The target is a bacterial acylphosphatase: MKRVRLLISGKVQGVWYRQSTLNKAREVGVTGTVKNLDDGRVEAEIQGSEAQVQSMINWCHTGPEHARVDHIDVEDLHLAHNETSFLIMR

The starting antibody Fv, numbered sequentially along each chain: VH: EVKLVESGGGLVQPGGSLTLSCATSGFTFSYYDMYWVRQTPEKRLEWVAYIKAVTGKKYYSDAVKGRFTISRDNAKNTLFLQMSRLKSEDTAVYYCARREFHGGLYWGQGTSVTVSS VL: DVVMTQTPLSLPVSLGDQASISCRSSQSIDPSDPYVSLHWYLQKPGQSPKLLIYKVSNRASGVPDRFSGSGSGTDFTLKISRVEAEDLGVYFCSQSSIWGPYTFGGGTKLEIK

The two are predicted to dock like this:
């Protein structure tokens, strides 16, 4: 089990990035959160198996059709206990 | 504990070749952009090359472009720098470095390369 | 490439002194910019560089609060409120960008006079 934080830079707000990430997270079977930051980036936290987390990181580099992803920073996090869903956060 | 351990340095003649390795442990190597940065005998720090996570795109400083090749093996958690047509100005301590979440670098211990007749 | 210029090149001090190191960048760096930033590293004798301050003013884990970073635009400063023996070594400022390579200042050697 792995947990990561992603900071996603580029044209990533106003292009359905958060909703697309939620949809992909449910497809892959990971838990976590995604939100827009005030500075124009998207922040995600993703928890699952190593393979699931890598699949999400790979997808996030592409994102939805109208997004342009310029860079992603990844940070290893401690596991969250009792996390059962993937949520869009404010 | 995060570890970056460089090896493969040594004394080499001008025009020669070396391959540096950086064995990594204590983190998920495939998540991180990785860098080679060198420190000259005058103690100046210079970026050499970096390779992006996921896309694998490679970038080289003008000083080494066409002579050096960066690569990574995610299955073995290892970063490489293949150096050819070495010059005296390539003499330096070569550091493997990991890009941190906030943009700073986490550095290995370095391996010394000396290019001399 | 963004050129980083450090002054002074050598800074002799007595233990307990305040020390101040300047770094100037050839391009403006906003501390609130998520894409481009400025960092400080300390290289103690015989060791590799270690991150000291990230994003202008944030201390890395384990760094004592006698270290502080500040600045904006092209002018940045690292201050040590009371120099201890473990603080001796070479300090480097560095610029990072999501679009480009790291560039480094020329270093400032903090040493006992």
């Amino acid at each position: 089990m792995k947990r990561v934080r992603l900071l996603i830079s580029g044209k990533v707000q106003g292009v359905w990035y958060r909703q697309s990430t939620l949809n992909k997270a449910r497809e892959v079977g990971v838990t976590g959160t995604v939100k827009n930051l005030d500075d124009g980036r998207v922040e995600a936290e993703i928890q699952g198996s190593e393979a699931q987390v890598q699949s999400m990181i790979n997808w996030c580099h592409t994102g939805p059709e109208h997004a342009r992803v310029d860079h992603i920073d990844v940070e290893d996090l401690h596991l969250a206990h009792n996390e059962t869903s993937f949520l869009i956060m404010r | 504990e995060v570890k970056l351990v460089e090896s493969g340095g040594g004394l080499v003649q001008p025009g020669g070749s070396l391959t540096l390795s950086c064995a990594t442990s204590g983190f998920t190597f495939s998540y991180y952009d990785m860098y080679w940065v060198r420190q000259t005998p005058e103690k100046r720090l210079e970026w050499v090359a970096y390779i992006k996570a996921v896309t694998g795109k490679k970038y080289y400083s003008d000083a080494v472009k066409g002579r050096f090749t960066i690569s990574r093996d995610n299955a073995k958690n290892t970063l490489f720098l293949q150096m050819s047509r070495l010059k005296s100005e390539d003499t330096a301590v070569y550091y493997c470095a990991r890009r941190e979440f906030h943009g700073g670098l986490y550095w290995g211990q370095g391996t010394s390369v000396t290019v001399s007749s | 490439d963004v050129v980083m210029t450090q002054t002074p090149l050598s800074l002799p001090v007595s233990l307990g002194d305040q020390a101040s190191i300047s770094c100037r960048s050839s391009q403006s760096i906003d501390p609130s910019d998520p894409y481009v930033s400025l960092h400080w590293y300390l290289q103690k004798p015989g060791q590799s560089p270690k991150l000291l301050i990230y994003k202008v003013s944030n201390r890395a884990s384990g760094v004592p609060d006698r270290f502080s970073g500040s600045g904006s635009g092209t002018d940045f400063t690292l201050k040590i409120s009371r120099v201890e023996a473990e603080d001796l070594g070479v300090y480097f400022c560095s610029q990072s960008s999501i679009w480009g390579p790291y560039t480094f200042g020329g270093g400032t050697k903090l040493e006992i006079k």

All structures and effects on binding here are computed predictions, not measurements.

## Mutant 1

Q: What do VH Arg99 to Lys, VH Phe101 to Lys and VL Pro34 to Asp together do to predicted affinity?

A: They lower it greatly. VH Arg99 had hydrogen-bonded to target His71 and formed a salt bridge with Asp73, VH Phe101 had covered a strand surface including target Leu7 and Val74, and VL Pro34 had touched target Asp39 and Arg41. The mutant has no reliable modelled placement, and no single mutation can be blamed.

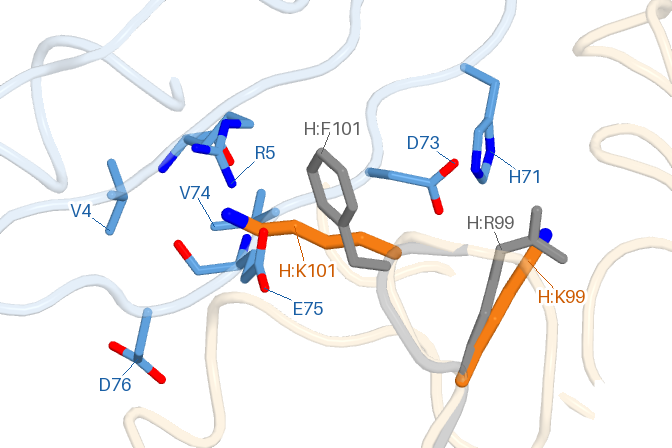
VH Phe101 to Lys and Arg99 to Lys, overlaid on the earlier pose near target His71, Asp73 and Glu75, with old side chains gray, new ones orange and target residues blue. Throughout, dashed lines are the polar contacts of just the one model drawn; the text follows the consensus of the predictions, so the two can differ.

## Mutant 2

Q: After VH Phe101 to Arg, how well is the binder predicted to bind?

A: Probably less well than before. This CDR-H3 arginine forms a salt bridge with target Glu75 but gives up the ring's contacts with Arg5, Leu7 and Val74. Hydrogen bonds also rearrange around CDR-H1. The new charge pair apparently cannot repay the lost nonpolar packing.

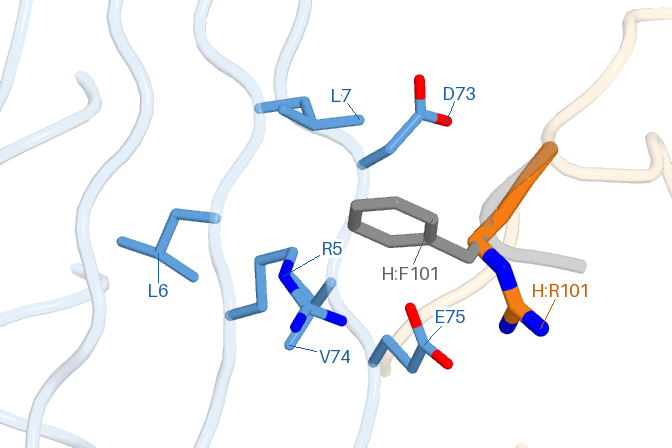
VH Phe101 to Arg, with target Arg5, Leu7, Val74 and Glu75.

## Mutant 3

Q: Is VL Ile98 to Arg expected to keep, gain or lose binding?

A: It is likely to lose a great deal. The CDR-L3 isoleucine rested against target His71, and with arginine the complex cannot be modelled with confidence. A long, charged side chain may fit poorly beside a histidine that VH Arg99 already engages.

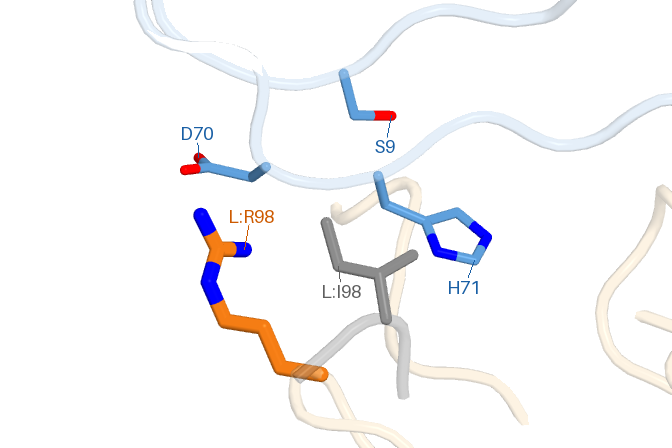
VL Ile98 to Arg, overlaid on the earlier pose near target Asp70 and His71.

## Mutant 4

Q: How do VH Tyr31 to Trp, Val54 to Pro and Arg99 to Ser affect predicted affinity?

A: They reduce it sharply. VH Tyr31 had lain against target Val4, Gln54, Ile57 and Val74, and VH Val54 against target His61. No dependable pose emerges. Serine cannot reproduce the arginine's salt bridge, but the bulkier ring or the proline's backbone constraint could also be responsible.

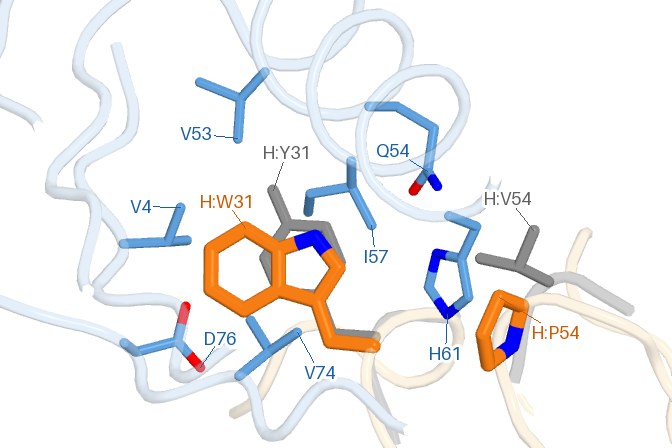
VH Tyr31 to Trp and Val54 to Pro, overlaid on the earlier pose near target Val4, Ile57 and His61.

## Mutant 5

Q: With VH Tyr31 to Phe, VH Val54 to Trp and VL Tyr35 to Phe, how well should the binder bind?

A: Probably far less well. Both tyrosines lose their hydroxyls, including VL Tyr35 beside target Ser9 and Arg41, while a large ring replaces the valine at target His61. Crowding there is plausible, but the docking is too uncertain to show a cause.

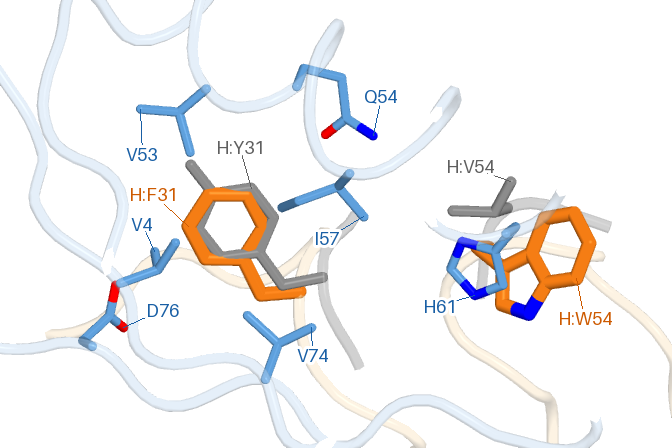
VH Tyr31 to Phe and Val54 to Trp, with target Val4, Ile57, His61 and Val74.

## Mutant 6

Q: What is expected to happen to binding with VL Ser32 to Asp, Val36 to Thr and Ser97 to Asn?

A: It is likely to improve, and this becomes the running best. None of these CDR-L1 and CDR-L3 positions contacts the target consistently, before or after. Yet VH Thr28 now lies against target Glu50, and VH Tyr31 reaches target Val53 and hydrogen-bonds to the Glu50 backbone. The effect seems indirect and cannot be credited to any one mutation.

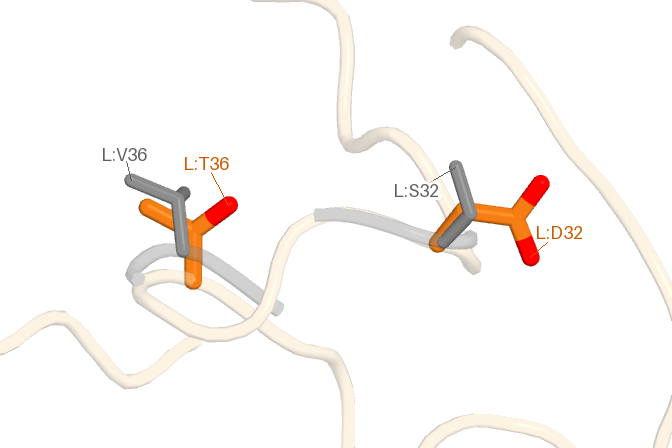
VL Ser32 to Asp and Val36 to Thr, with no target residue near enough to draw.

## Mutant 7

Q: What does VH Arg99 to Ile do to predicted affinity?

A: It lowers it steeply. Isoleucine can offer neither the hydrogen bond to target His71 nor the salt bridge to Asp73, and no credible complex is found. As the only mutation, it suggests that this CDR-H3 arginine is an anchor.

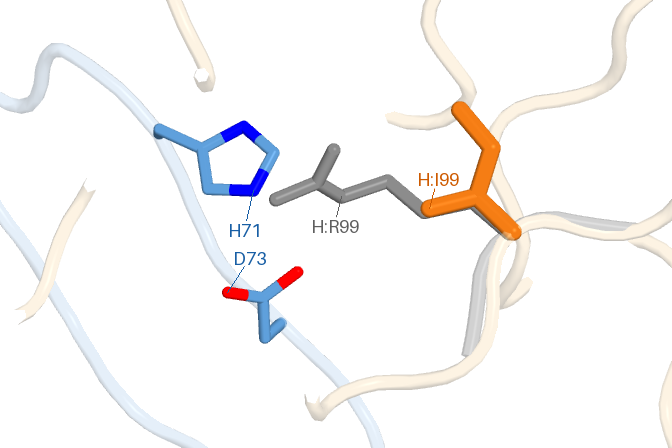
VH Arg99 to Ile, overlaid on the earlier pose near target His71 and Asp73.

## Mutant 8

Q: After VH Val54 to Gln, how well is the binder predicted to bind?

A: Probably much less well. The CDR-H2 valine sat against Asn58 and His61 on the target's helix; glutamine touches Ile57 and His61 instead. CDR-H1 loses contacts with target Glu50 and Gln54 and picks up Asp76. A longer, polar side chain seems to unseat the binder from the helix.

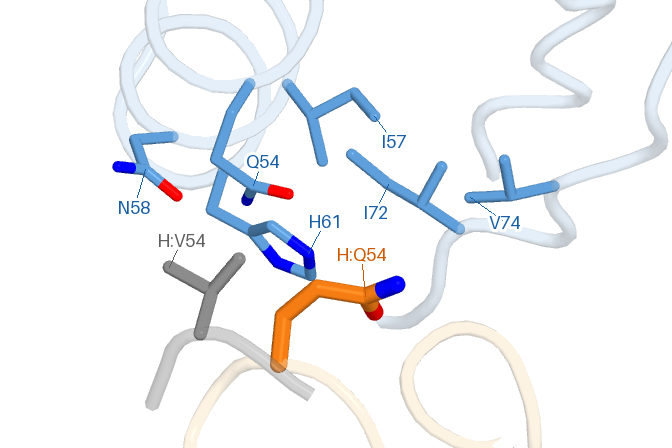
VH Val54 to Gln, with target Ile57, Asn58 and His61.

## Mutant 9

Q: Should VH Thr28 to Asp, Ser30 to Asn and Tyr31 to Phe keep, gain or lose binding?

A: They are likely to lose much of it. These CDR-H1 residues had hydrogen-bonded to target Glu50, Gln54 and the Glu50 backbone, respectively. The mutant finds no trustworthy placement. Aspartate might be repelled by that glutamate, though its effect is not isolated.

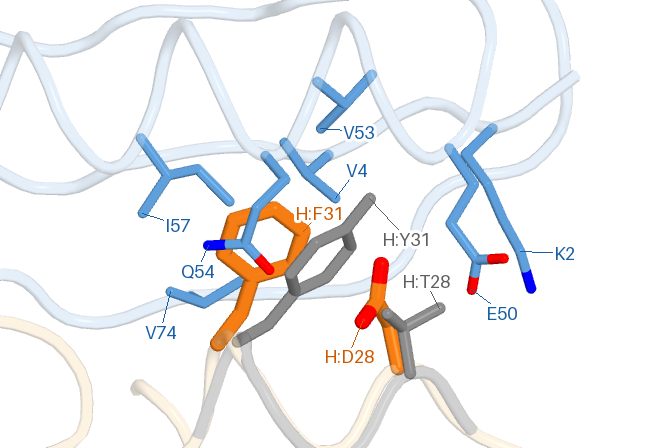
VH Tyr31 to Phe and Thr28 to Asp, overlaid on the earlier pose near target Lys2, Glu50 and Gln54.

## Mutant 10

Q: How does VH Gly56 to Asn affect predicted affinity?

A: It raises it, giving a new running best. Neither residue at this CDR-H2 position holds a lasting contact with the target, although VH Tyr32 gains a hydrogen bond to the backbone of target Asp76. Asparagine may favor a useful loop shape, but the contacts do not establish why it helps.

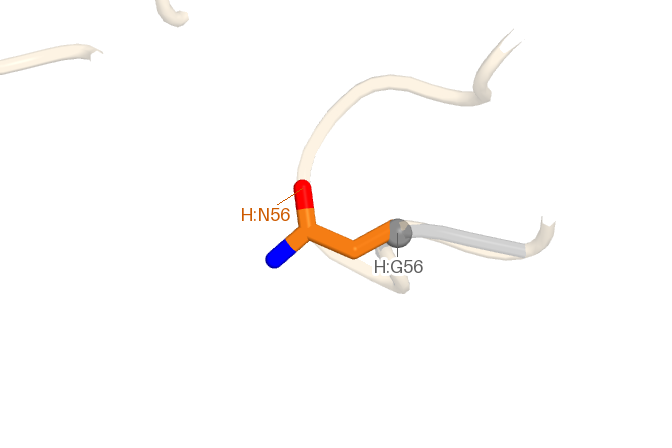
VH Gly56 to Asn, with no target residue near enough to draw.

## Mutant 11

Q: With VH Thr28 to Lys, how well should the binder bind?

A: Probably far less well. Threonine had hydrogen-bonded to target Lys2 and Glu50, whereas lysine makes only a salt bridge with Glu50. VH Tyr31 and Tyr32 also lose their bonds to the target backbone, and Tyr32 leaves target Val74. A small hydroxyl side chain can serve both opposite charges, while a long positive one may displace the loop.

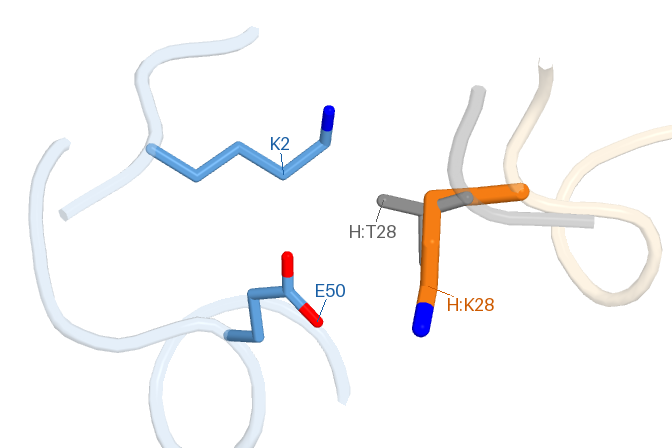
VH Thr28 to Lys, with target Lys2 and Glu50.

## Mutant 12

Q: Is VH Asp33 to Asn expected to keep, gain or lose binding?

A: It is likely to gain, and it becomes the running best. The CDR-H1 aspartate only grazed target His71, but asparagine hydrogen-bonds to the backbone of Ile72. VH Lys52 also bonds to the target Asp70 backbone, VH Thr55 meets target His61, and VH Arg99 settles against target Asp73. An amide can donate a hydrogen bond where a carboxylate cannot, and removing a negative charge probably suits this acidic strand.

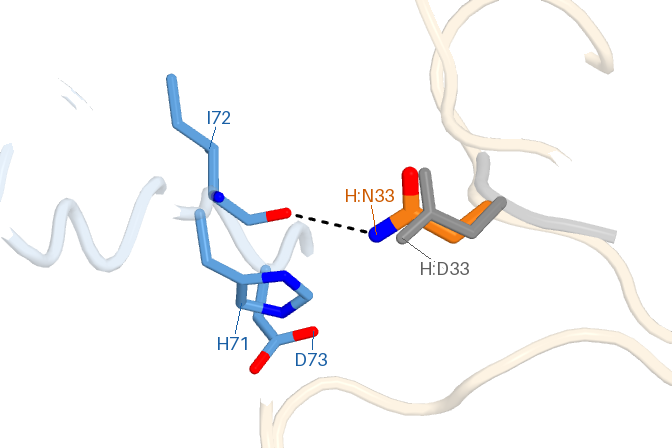
VH Asp33 to Asn, with target His71, Ile72 and Asp73.

## Mutant 13

Q: What does VL Tyr35 to Lys do to predicted affinity?

A: It leaves it about unchanged, so the tyrosine stays. The CDR-L1 ring had leaned on target Ser9 and Arg41, while lysine finds no regular partner. VH Phe101 gains contact with target Asp73 and VL Ile98 a backbone hydrogen bond to target His71, though VH Thr28 loses its bond to target Glu50. The ring's contacts appear dispensable or easily offset.

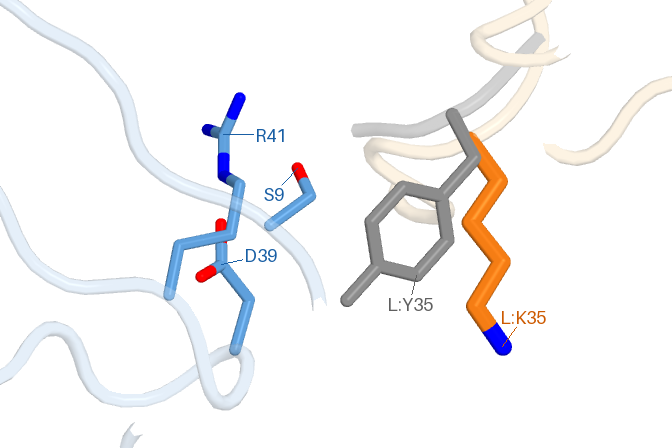
VL Tyr35 to Lys, with target Ser9, Asp39 and Arg41.

## Mutant 14

Q: After VH Thr28 to Asp, VH Arg99 to Tyr and VL Pro34 to Phe, how well should the binder bind?

A: Probably much less well. The mutations alter the contacts with target Lys2 and Glu50, with His71 and Asp73, and with Asp39 and Arg41, and no convincing pose remains. Losing the arginine could be enough, given mutant 7, but the others may contribute.

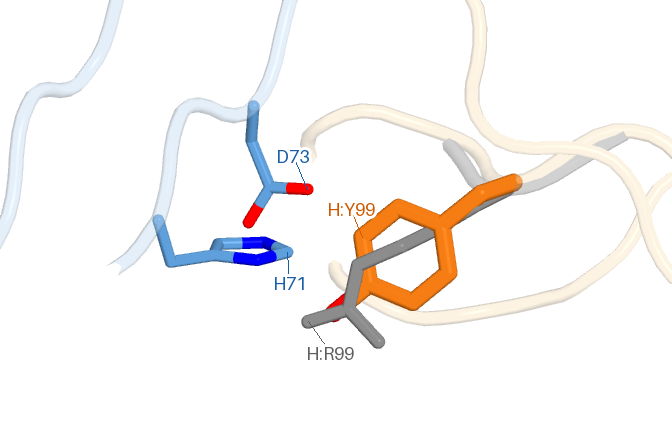
VH Arg99 to Tyr, overlaid on the earlier pose near target His71 and Asp73.

## Mutant 15

Q: What is expected to happen to binding with VH Tyr31 to Val, Tyr50 to Ser and Thr55 to Leu?

A: Much of it is likely to be lost. VH Val31 keeps only target Ile57 and Val74 from the tyrosine's patch. VH Ser50 lacks its predecessor's faint touch on target His71, and VH Leu55 no longer holds target His61. VH Thr28 also trades target Lys2 and Glu50 for Asp76. Thinner packing may explain the drop, though each mutation's share is unknown.

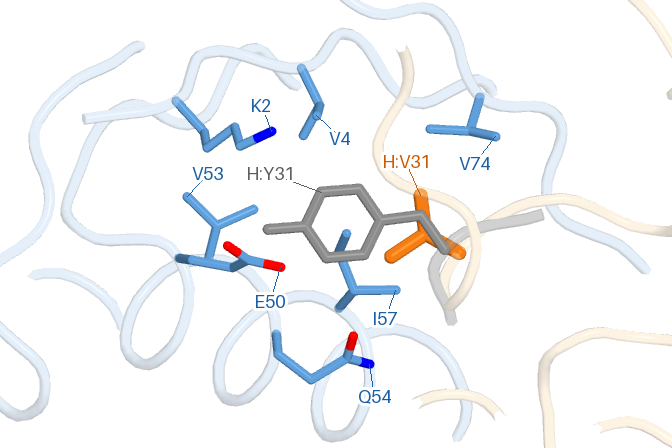
VH Tyr31 to Val, with target Val4, Val53, Ile57 and Val74.

## Mutant 16

Q: How does VH Tyr31 to Ile affect predicted affinity?

A: It leaves it much the same, and the running best stands. Isoleucine retains target Val4, Ile57 and Val74 but not Glu50, Val53 or Gln54. VH Thr28 switches from target Glu50 to Asp76, and VH Asn33 loses its bond to target Ile72. Covering the nonpolar center of the patch seems to matter more than having a ring.

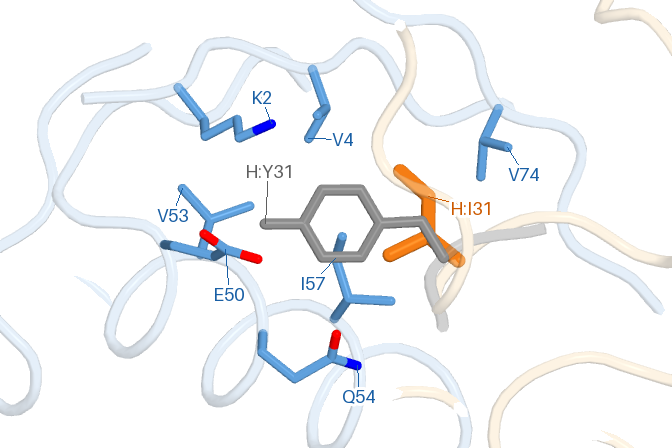
VH Tyr31 to Ile, with target Val4, Ile57 and Val74.

## Mutant 17

Q: With VH Tyr31 to Asp, Asn33 to Pro and Lys52 to Arg, how well should the binder bind?

A: Probably far less well, and its placement becomes uncertain. Aspartate brings a charge to the nonpolar patch, proline cannot donate the hydrogen bond to target Ile72, and arginine replaces the lysine that bonded to the target Asp70 backbone. Any of these could contribute.

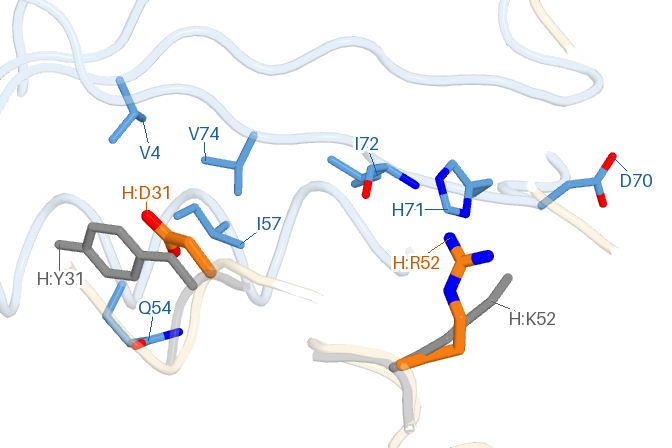
VH Tyr31 to Asp and Lys52 to Arg, overlaid on the earlier pose near target Ile57, Asp70 and Val74.

## Mutant 18

Q: Is VH Tyr31 to Phe expected to keep, gain or lose binding?

A: It is likely to keep it, and the mutation is not carried forward. Phenylalanine covers the same target residues, Val4, Val53, Gln54, Ile57 and Val74. The hydrogen bond to the target Glu50 backbone disappears, as does the one from VH Thr28 to Glu50. The hydroxyl therefore looks optional, which points to the accompanying mutations in mutants 5 and 9, although those started from earlier designs.

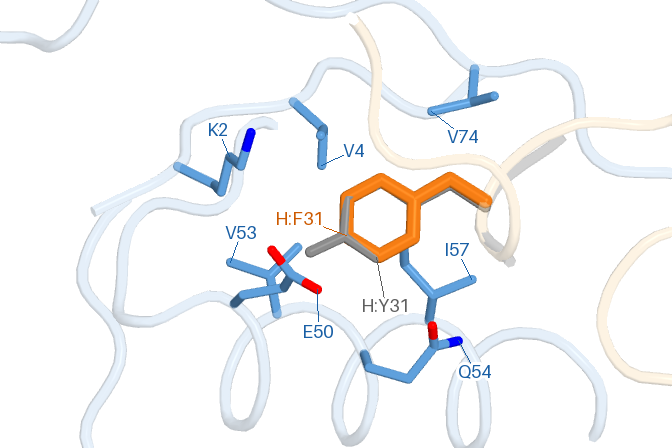
VH Tyr31 to Phe, with target Val4, Glu50, Val53, Ile57 and Val74.

## What the target wants

The best design overall is mutant 12: VH: EVKLVESGGGLVQPGGSLTLSCATSGFTFSYYNMYWVRQTPEKRLEWVAYIKAVTNKKYYSDAVKGRFTISRDNAKNTLFLQMSRLKSEDTAVYYCARREFHGGLYWGQGTSVTVSS VL: DVVMTQTPLSLPVSLGDQASISCRSSQSIDPDDPYTSLHWYLQKPGQSPKLLIYKVSNRASGVPDRFSGSGSGTDFTLKISRVEAEDLGVYFCSQSNIWGPYTFGGGTKLEIK

It carries VL Ser32 to Asp, Val36 to Thr and Ser97 to Asn, plus VH Gly56 to Asn and Asp33 to Asn. Its interface is confidently modelled, and it is predicted to bind far better than the start.

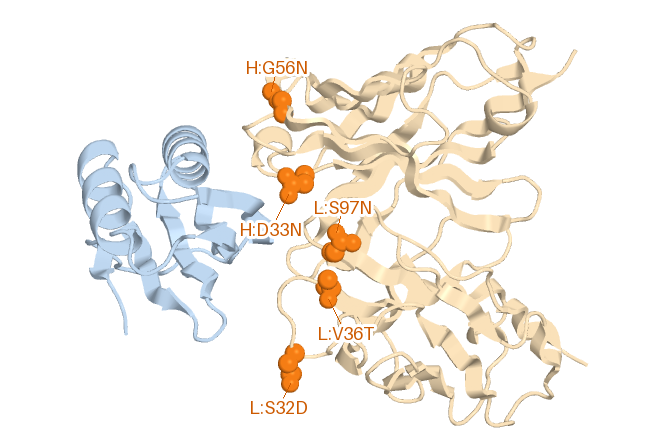
The whole final complex, with the target pale blue, the binder pale orange and side chains that differ from the start as orange spheres.

Along the target's acidic strand, the predictions favor arginine at VH 99 for His71 and Asp73, and a neutral hydrogen-bond donor at VH 33 for the Ile72 backbone. The target patch of Val4, Ile57 and Val74 suits a sizeable hydrophobic side chain at VH 31, where tyrosine, phenylalanine and isoleucine all serve. Compact residues are favored at the helix: valine at VH 54 against target Asn58 and His61, and threonine at VH 28 between target Lys2 and Glu50. VH 101 and VL 98 do better with their nonpolar side chains, while VL 35 is more forgiving. Loop positions without direct contacts can also help.

The predictions argue against replacing VH Arg99, lengthening VH Val54, or putting long positive side chains at VH 28, VH 101 or VL 98. Even a new salt bridge can be a poor trade when it costs existing packing and hydrogen bonds.